User: A lysine on one helix of my target, a transcriptional repressor from Crocinitomicaceae, is held between two acidic side chains of an antibody Fv.

The target: MENLLTKKNIRVTDFRTSVLEIFLKYKNAISITVIEENLEKYDRITLYRTIKTFLKKGLIHEINVAGESTKLALCGQECMPDNHQHNHLHFHCNQCLNVYCLPIPDPHKVELKNFKIDEYEIIASGTCNNCLNQTNLSS

The starting Fv: VH: EVKLEESGGGLVQPGGSMKLSCVASGFTSEFYGYNWVRQSPEKGLEWVAEIDIFGDGEVTYYAESVKGRFTISSDKSKRSVYLQMNNLRAEDTGIYFCSLGIENTPYWGQGTLVTVSS VL: QAVVTQESALTTSPGETVTLTCRSSTGGGSTVDDANWVQEKPDHLFTGLIGGASNREPGVPARFSGSLIGDKAALTITGAQTDDEAIYFCALEYEDSWVFGGGTKLTVL

Structure prediction before any mutation:
């Protein structure tokens, strides 16, 4: 197991490792409900403390989707809480409703005359690769 | 901009009850926390209680000195946090601040004075 | 019985670098890795500066920085300004509670 927890200054415990493994299992952003469904026996307060610690230390970040439960995803190295340079976009699939954190080639293409850009939030929606494959195979 | 406003403080006799309120505006995160912190000349700053919001879930924490007497709660639709204080004691006297943090606590209210005196 | 220890007062001058420190006297009940720094100005105007020992809160000037020095958390003001004169509190987490230090009164002449 790579020591992602140690890189973010998070003391390693069996429970924290179990929660991290759930985030690694999924390629998409997940809700707390999905995390709970992947745990057999857990203390709810301990889970919420773990999520708070992971957010505070920048291991995960929240993704807000209008009309849905907040989702959580692992951060890349560039996704620091105090660094708003986002080399990623959040892709919202209209079919499965999964949210993906995807790399983008070049985030510096937007320049505004007489405006200072402090941060980008890049959101895209459409059909994800899994849903496109299911559409092609089903027909 | 984030703004916090406390209310509900005043004079109360020992053994009495009081409810503090704090209204917060100007934020959109679904993962955030409120804290109540009090200040007195005798004890300086003293953390009282915390409520962390995780979408539909919440977790509360209390200082040992207030456990069983104080209850922190929130109303997401009103963007409000409350502190119900029961069985008040003279040592609960102080200025009570709410604070709001996304990950940490960057925003504080102006405080509301609670005086417990016979 | 957790106690958070800070210098009671420090004096600096505009343009100087000053470092405030914060530590736990118990040694076993907390770490300084999650230290929070809060500024108090008259009258009871509190502003959060640093969380997680080093994470600057949004809108806090870059001259404020948090770090760890040995067994202590440190708040450093690089190029102090006259309006940095304030009381600075450190808070440390103990299991599921927070304990504030007594605060450091910073005077900027």
């Amino acid at each position: 197991m790579e020591n992602l927890l140690t890189k973010k200054n998070i003391r390693v415990t069996d429970f924290r490792t179990s929660v991290l493994e759930i985030f690694l299992k999924y390629k998409n952003a997940i809700s707390i409900t999905v995390i709970e469904e992947n745990l057999e026996k857990y203390d709810r307060i301990t889970l919420y403390r773990t999520i708070k610690t992971f957010l505070k230390k920048g291991l995960i970040h929240e993704i807000n989707v209008a009309g849905e439960s907040t989702k959580l995803a692992l951060c890349g190295q560039e996704c620091m809480p105090d660094n708003h340079q986002h080399n990623h976009l959040h892709f919202h699939c209209n079919q499965c409703l999964n949210v993906y954190c995807l790399p983008i080639p070049d985030p510096h293409k937007v320049e505004l005359k007489n405006f200072k850009i402090d941060e980008y939030e890049i959101i895209a929606s459409g059909t994800c690769n899994n849903c496109l494959n299911q559409t092609n195979l089903s027909s | 901009e984030v703004k916090l406003e406390e209310s509900g403080g005043g004079l109360v006799q020992p053994g009495g009850s009081m409810k503090l309120s704090c209204v917060a505006s100007g934020f959109t995160s679904e993962f955030y926390g409120y804290n109540w912190v009090r200040q007195s000349p005798e004890k300086g700053l003293e953390w009282v209680a915390e409520i962390d919001i995780f979408g539909d879930g919440e977790v509360t924490y209390y200082a040992e000195s207030v456990k069983g007497r104080f209850t922190i709660s929130s109303d997401k639709s009103k963007r409000s946090v409350y502190l119900q204080m029961n069985n008040l004691r003279a040592e609960d006297t102080g200025i009570y601040f709410c604070s709001l943090g996304i990950e940490n606590t960057p925003y504080w209210g102006q405080g509301t004075l609670v005086t417990v005196s016979s | 019985q957790a106690v958070v220890t800070q210098e009671s007062a420090l004096t600096t001058s505009p343009g100087e670098t000053v470092t405030l420190t914060c530590r736990s006297s118990t040694g076993g009940g907390s770490t300084v890795d999650d230290a929070n720094w809060v500024q108090e100005k008259p009258d009871h105007l509190f502003t959060g500066l640093i969380g997680g020992a080093s994470n600057r809160e949004p809108g806090v000037p870059a001259r404020f920085s948090g770090s760890l020095i040995g067994d202590k958390a440190a708040l450093t003001i690089t190029g102090a300004q006259t309006d940095d004169e304030a009381i600075y509190f450190c808070a440390l987490e103990y299991e599921d509670s927070w304990v504030f230090g007594g605060g450091t009164k910073l005077t900027v002449l």

What surrounds that lysine?

Expert: It is K52, paired with VH E50 and VH D52. Nearby are the basic R49 and K57 and a hydrophobic patch including I32, Y48, I51 and L55. Antibody residues are marked VH or VL and numbered sequentially along each chain; unmarked residues are the target's. All structures and binding effects here are predicted, not measured.

User: Is VH G101E with VL G52N an upgrade?

Expert: Yes, a predicted upgrade, and both carry forward. In CDR-H3, VH E101 brushes K56, where glycine had no steady contact. In CDR-L2, VL N52 turns a glancing contact into a hydrogen bond to the K56 backbone, which VH N104 now also bonds. Engaging K56 probably helps, though the credit can't be divided.

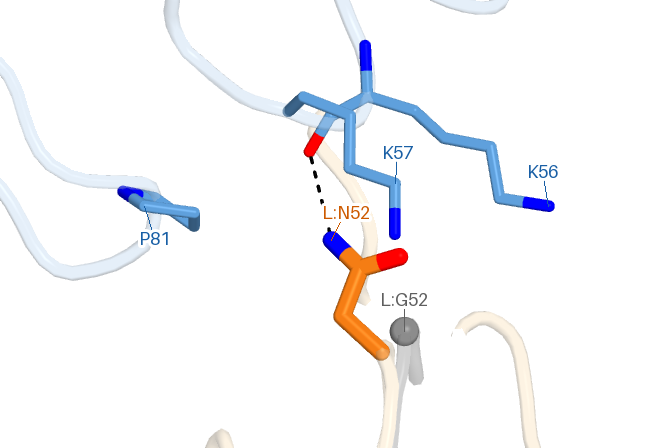
VL G52N beside K56, K57 and P81, with the old side chain gray, the new one orange and target residues blue. Dashes in these pictures mark polar contacts in a single prediction; the text goes by what most predictions agree on, which may be fewer bonds.

User: VH F31I with VL S30E: good idea or bad idea?

Expert: Bad idea; predicted binding drops, and the mutant has no reliable pose. VH F31, in CDR-H1, lies against I32, L55, E62, T70 and L72, while VL S30 only grazes R11. Losing the broad aromatic ring is the likelier cause, but neither substitution is isolated.

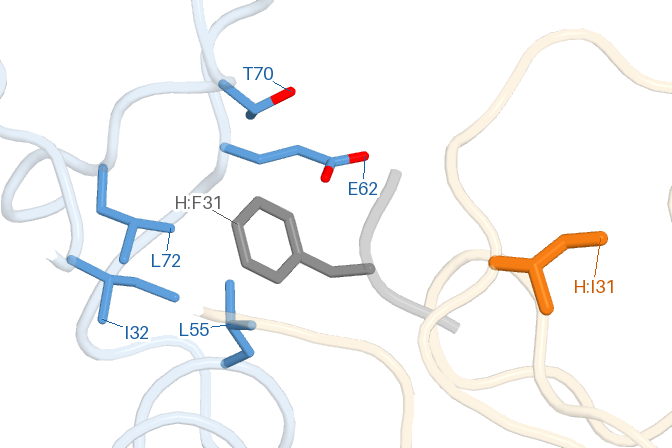
VH F31I laid onto the earlier pose, with I32, L55, E62, T70 and L72.

User: Would VH S29N with VH E50W be a gain or a loss?

Expert: Neither, by prediction. VH N29 keeps serine's hydrogen bond to E62 and adds packing. VH W50, in CDR-H2, trades the K52 salt bridge for a faint touch, so that bridge seems dispensable in this combination.

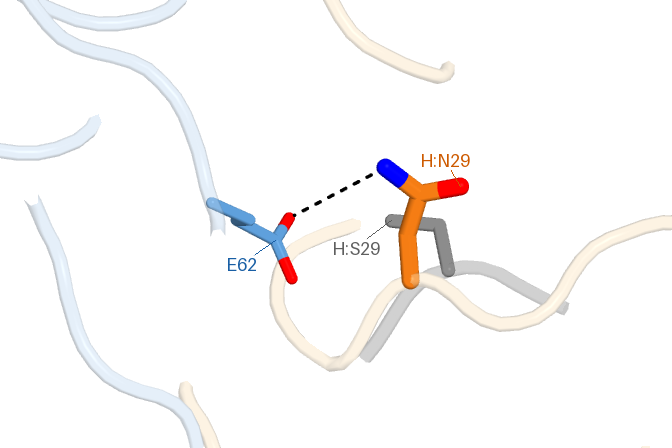
VH S29N beside E62.

User: Relative to the best design so far, is VL D33E tighter or looser?

Expert: Neither; computed affinity is about the same. This CDR-L1 position goes from skimming K57 to a hydrogen bond with it through the backbone, with no evident benefit from the longer acid.

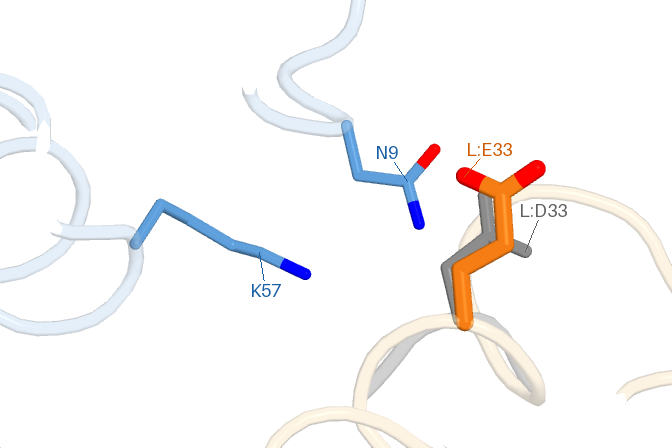
VL D33E with N9 and K57.

User: Is VH E30K with VL G52N reversed and VL E57N an upgrade?

Expert: Yes, a predicted upgrade, and all three stay. VH E30 bonded to E62 and T70, whereas VH K30 hardly reaches E62. Restoring VL G52 drops the bond to K56, and VL position 57 has no steady contact either way.

The pose shifts: VH F31 leaves I32 and L55, VH Y32 settles against L55 and K56, and VH F54 reaches L55. Removing an acid near E62 may favor this arrangement, but no single substitution can be credited.

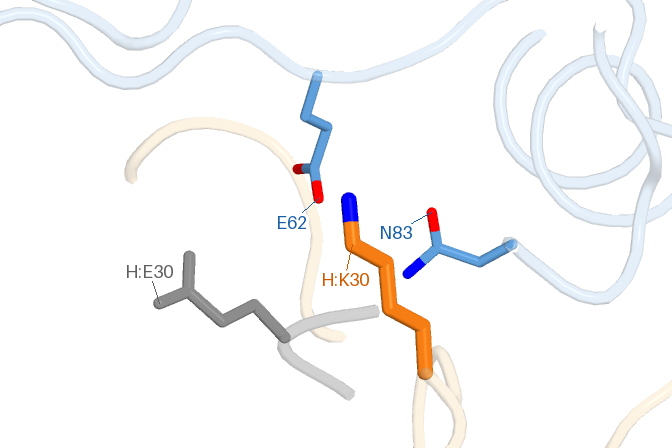
VH E30K with E62 and N83, the old binder laid onto the new pose.

User: VL G29D with VL S30G: good idea or bad?

Expert: Neither, really; modelled binding holds steady. Both CDR-L1 positions start in light contact with R11. VL G30 remains so, and VL D29 gains a backbone hydrogen bond to it, but no salt bridge.

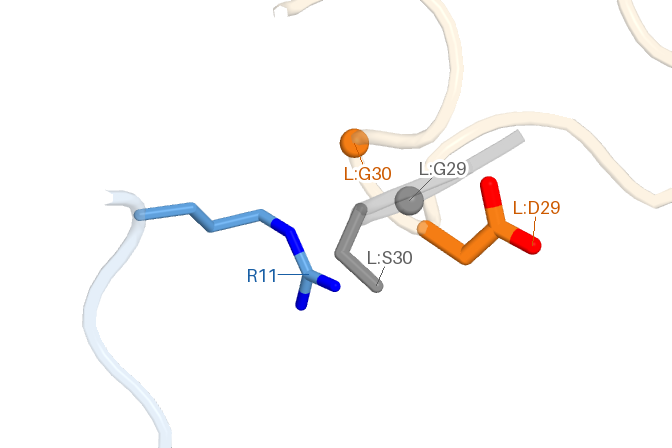
VL S30G and VL G29D beside R11.

User: Would VH D56N be a gain or a loss?

Expert: Neither is predicted. In CDR-H2, the aspartate bonds to and rests against S69 and T70, while asparagine has just a backbone hydrogen bond to T70. The extra contacts apparently contribute little.

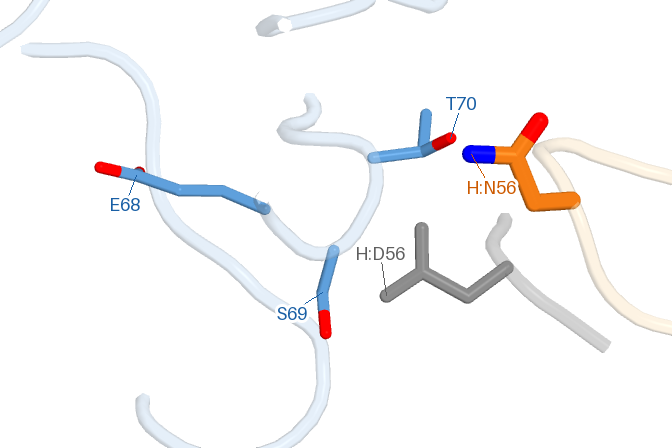
VH D56N with E68, S69 and T70.

User: Is the mutant with VH Y32I, VH E50M and VL S97T tighter or looser?

Expert: Looser, in the prediction. VH I32 loses tyrosine's packing on L55 and K56, VH M50 loses salt bridges to R49 and K52, and VL T97 loses a faint touch on R49. The pose moves, pulling VH F54 off L55. Either the missing ring or the missing charge could be responsible.

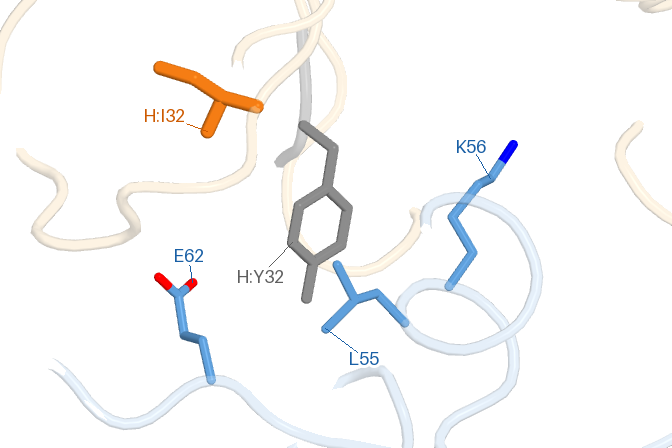
VH Y32I with L55, K56 and E62.

User: Is VL S30R with VL Y94K an upgrade?

Expert: No, more of a predicted sidegrade. VL R30 grazes T13 instead of R11, and VL K94, in CDR-L3, skims R49 as tyrosine did. VL D33 loses a salt bridge to R11, yet these marginal positions seem to tolerate positive charge.

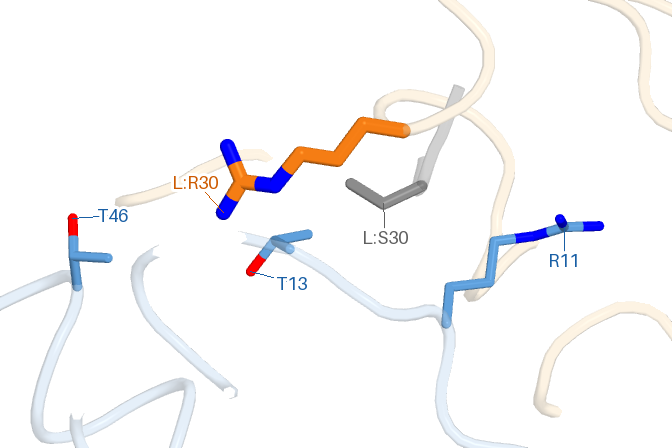
VL S30R with R11, T13 and T46.

User: VL D96N: good idea or bad?

Expert: Good idea; predicted affinity rises, and it carries forward. This CDR-L3 aspartate bridged to R49 at the start but now only brushes it and I45. Asparagine packs against both and makes a backbone hydrogen bond to R49. A neutral amide may sit more comfortably beside hydrophobic I45 than an unpaired charge does.

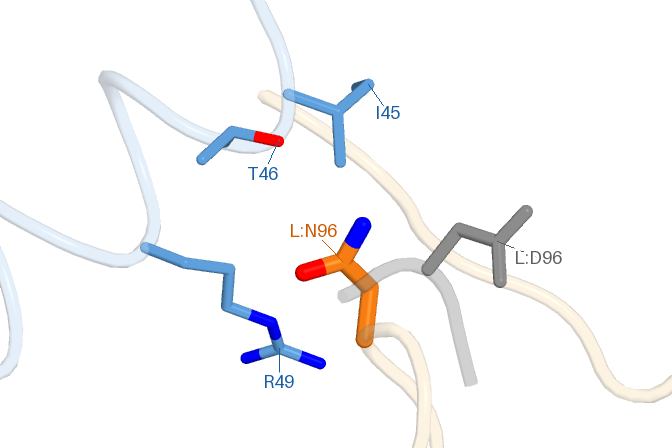
VL D96N with I45, T46 and R49.

User: Would VL N55I be a gain or a loss?

Expert: Neither one, as computed. This CDR-L2 position makes no steady target contact with either side chain.

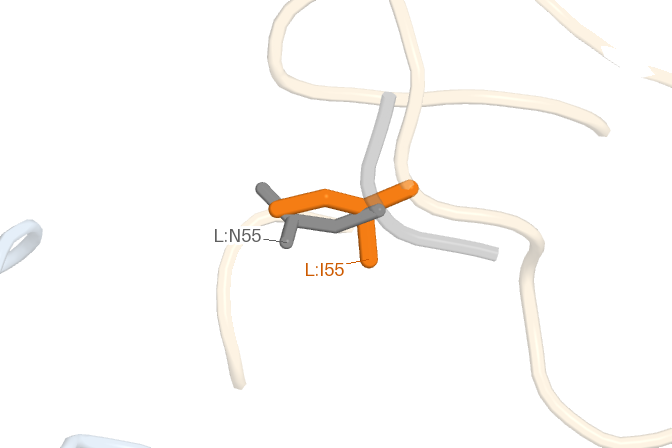
VL N55I, with no target residue close enough to draw.

User: Is VH G55L with VL T31E tighter or looser?

Expert: Predicted tighter, and both are kept. In CDR-H2, glycine's backbone hydrogen bond to E62 gives way to leucine packing on T70 and L72. VL E31 only grazes R11, as threonine did. Salt bridges also form from VH K30 to E62 and from VH D52 to R49. Covering hydrophobic surface is a plausible reason, though the leucine isn't isolated.

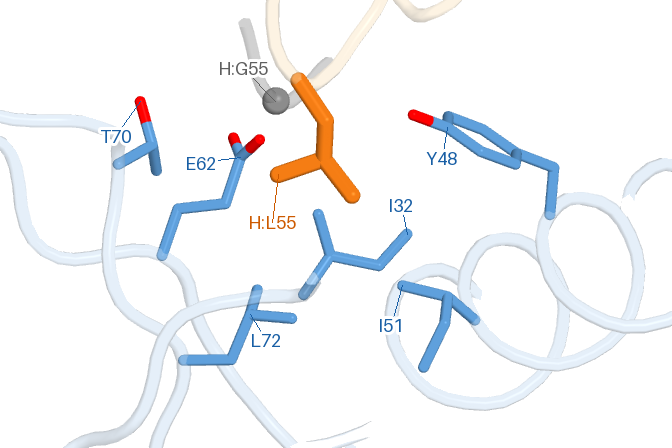
VH G55L with I32, Y48, I51, E62, T70 and L72.

User: Is VH E103G with VL D33E an upgrade?

Expert: No, a large predicted downgrade. In CDR-H3, VH G103 loses the hydrogen bond to H84 and merely brushes K56 and D82. VL D33 by now bridges to R11 and R16; glutamate loses both, keeping only the backbone bond to K57. VH Y32 also leaves K52 and L55. VL D33E was neutral earlier, but those bridges were absent then, so either substitution could be costly.

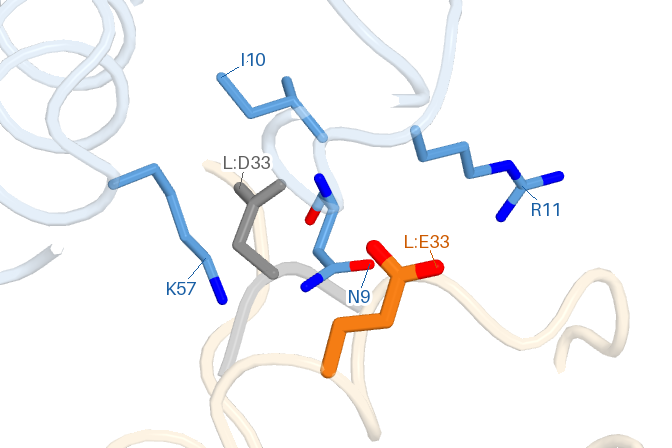
VL D33E with N9, I10, R11 and K57, the old binder laid onto the new pose.

User: VL E95G: good idea or bad?

Expert: Bad idea; expected binding drops. The backbone hydrogen bond to R49 survives, but nearby VL E93 loses its salt bridge to K56. Glycine may loosen CDR-L3, or the lost charge may matter near this basic helix.

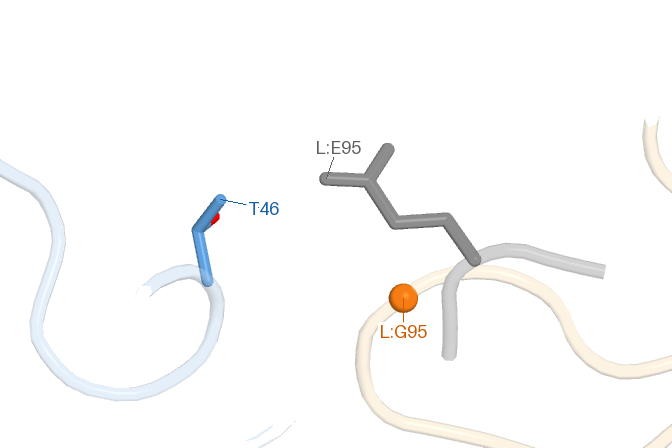
VL E95G beside T46.

User: Would going back with VL N96D be a gain or a loss?

Expert: A predicted loss. Both side chains only skim I45 and R49 here, so direct contacts don't explain it. Elsewhere, VH V59 leaves I45 and VL D33 loses its bridge to R16. Both directions of this swap favor asparagine.

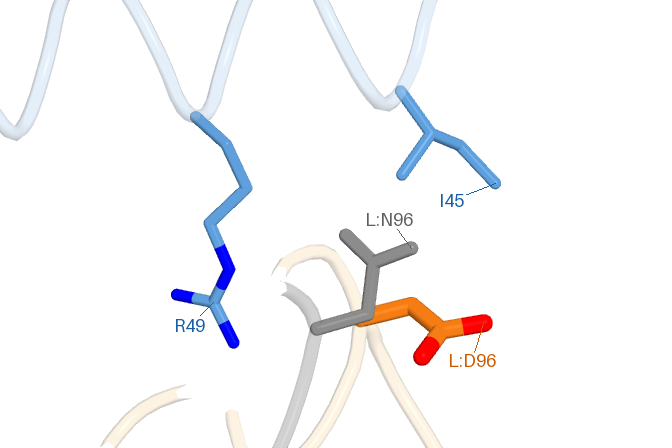
VL N96D with I45 and R49.

User: Is VL E31P with VL N55I tighter or looser?

Expert: Looser, by prediction. VL P31 gives up a faint contact with R11, and VL I55 again has no steady contact. VL S30 loses its backbone bond to R11, and VL D33 its bridge to R16. Since VL N55I alone was neutral earlier, proline distorting CDR-L1 is the likelier cause.

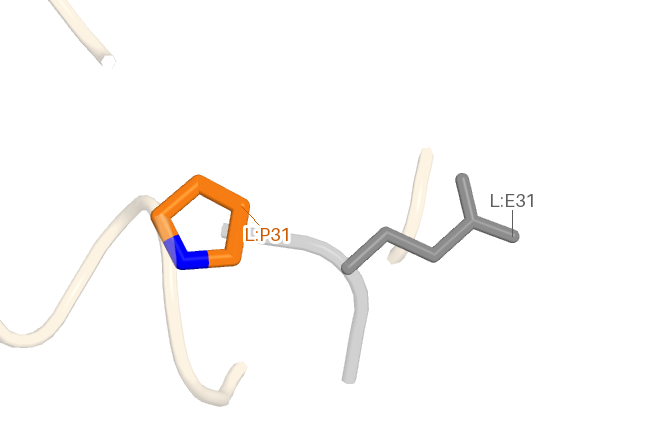
VL E31P, the old binder laid onto the new pose, with no target residue close enough to draw.

User: Which design is best overall?

Expert: The one carrying VH E30K, VH G55L, VH G101E, VL T31E, VL E57N and VL D96N. It is predicted to bind far better than the start, with a moderately confident interface.

Its sequence: VH: EVKLEESGGGLVQPGGSMKLSCVASGFTSKFYGYNWVRQSPEKGLEWVAEIDIFLDGEVTYYAESVKGRFTISSDKSKRSVYLQMNNLRAEDTGIYFCSLEIENTPYWGQGTLVTVSS VL: QAVVTQESALTTSPGETVTLTCRSSTGGGSEVDDANWVQEKPDHLFTGLIGGASNRNPGVPARFSGSLIGDKAALTITGAQTDDEAIYFCALEYENSWVFGGGTKLTVL

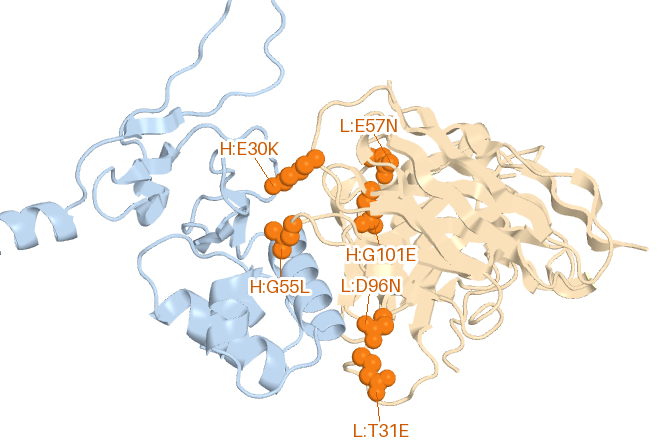
The final complex, target pale blue and binder pale orange, with side chains that differ from the start as orange spheres.

User: What does this target want from a binder?

Expert: The predictions favor acids facing its basic residues: VH E50 and VH D52 at R49 and K52, VH E101, VL D34 and VL E93 at K56, and VL D33 at R11 and R16. The acidic E62 pairs with VH K30, and H84 bonds to VH E103.

They also favor aromatic and aliphatic cover: VH Y32 and VH F54 on L55 and its neighbors, VH L55 on T70 and L72, and VH V59 and framework VH Y61 on I45. Many of these roles rest on contacts or combined substitutions.

Acid isn't welcome everywhere, since VL position 96 does better with neutral asparagine. The predictions argue against glycine at VL 95 and, less cleanly, against proline at VL 31, replacing the rings at VH 31 or VH 32, and combining VH E103G with VL D33E.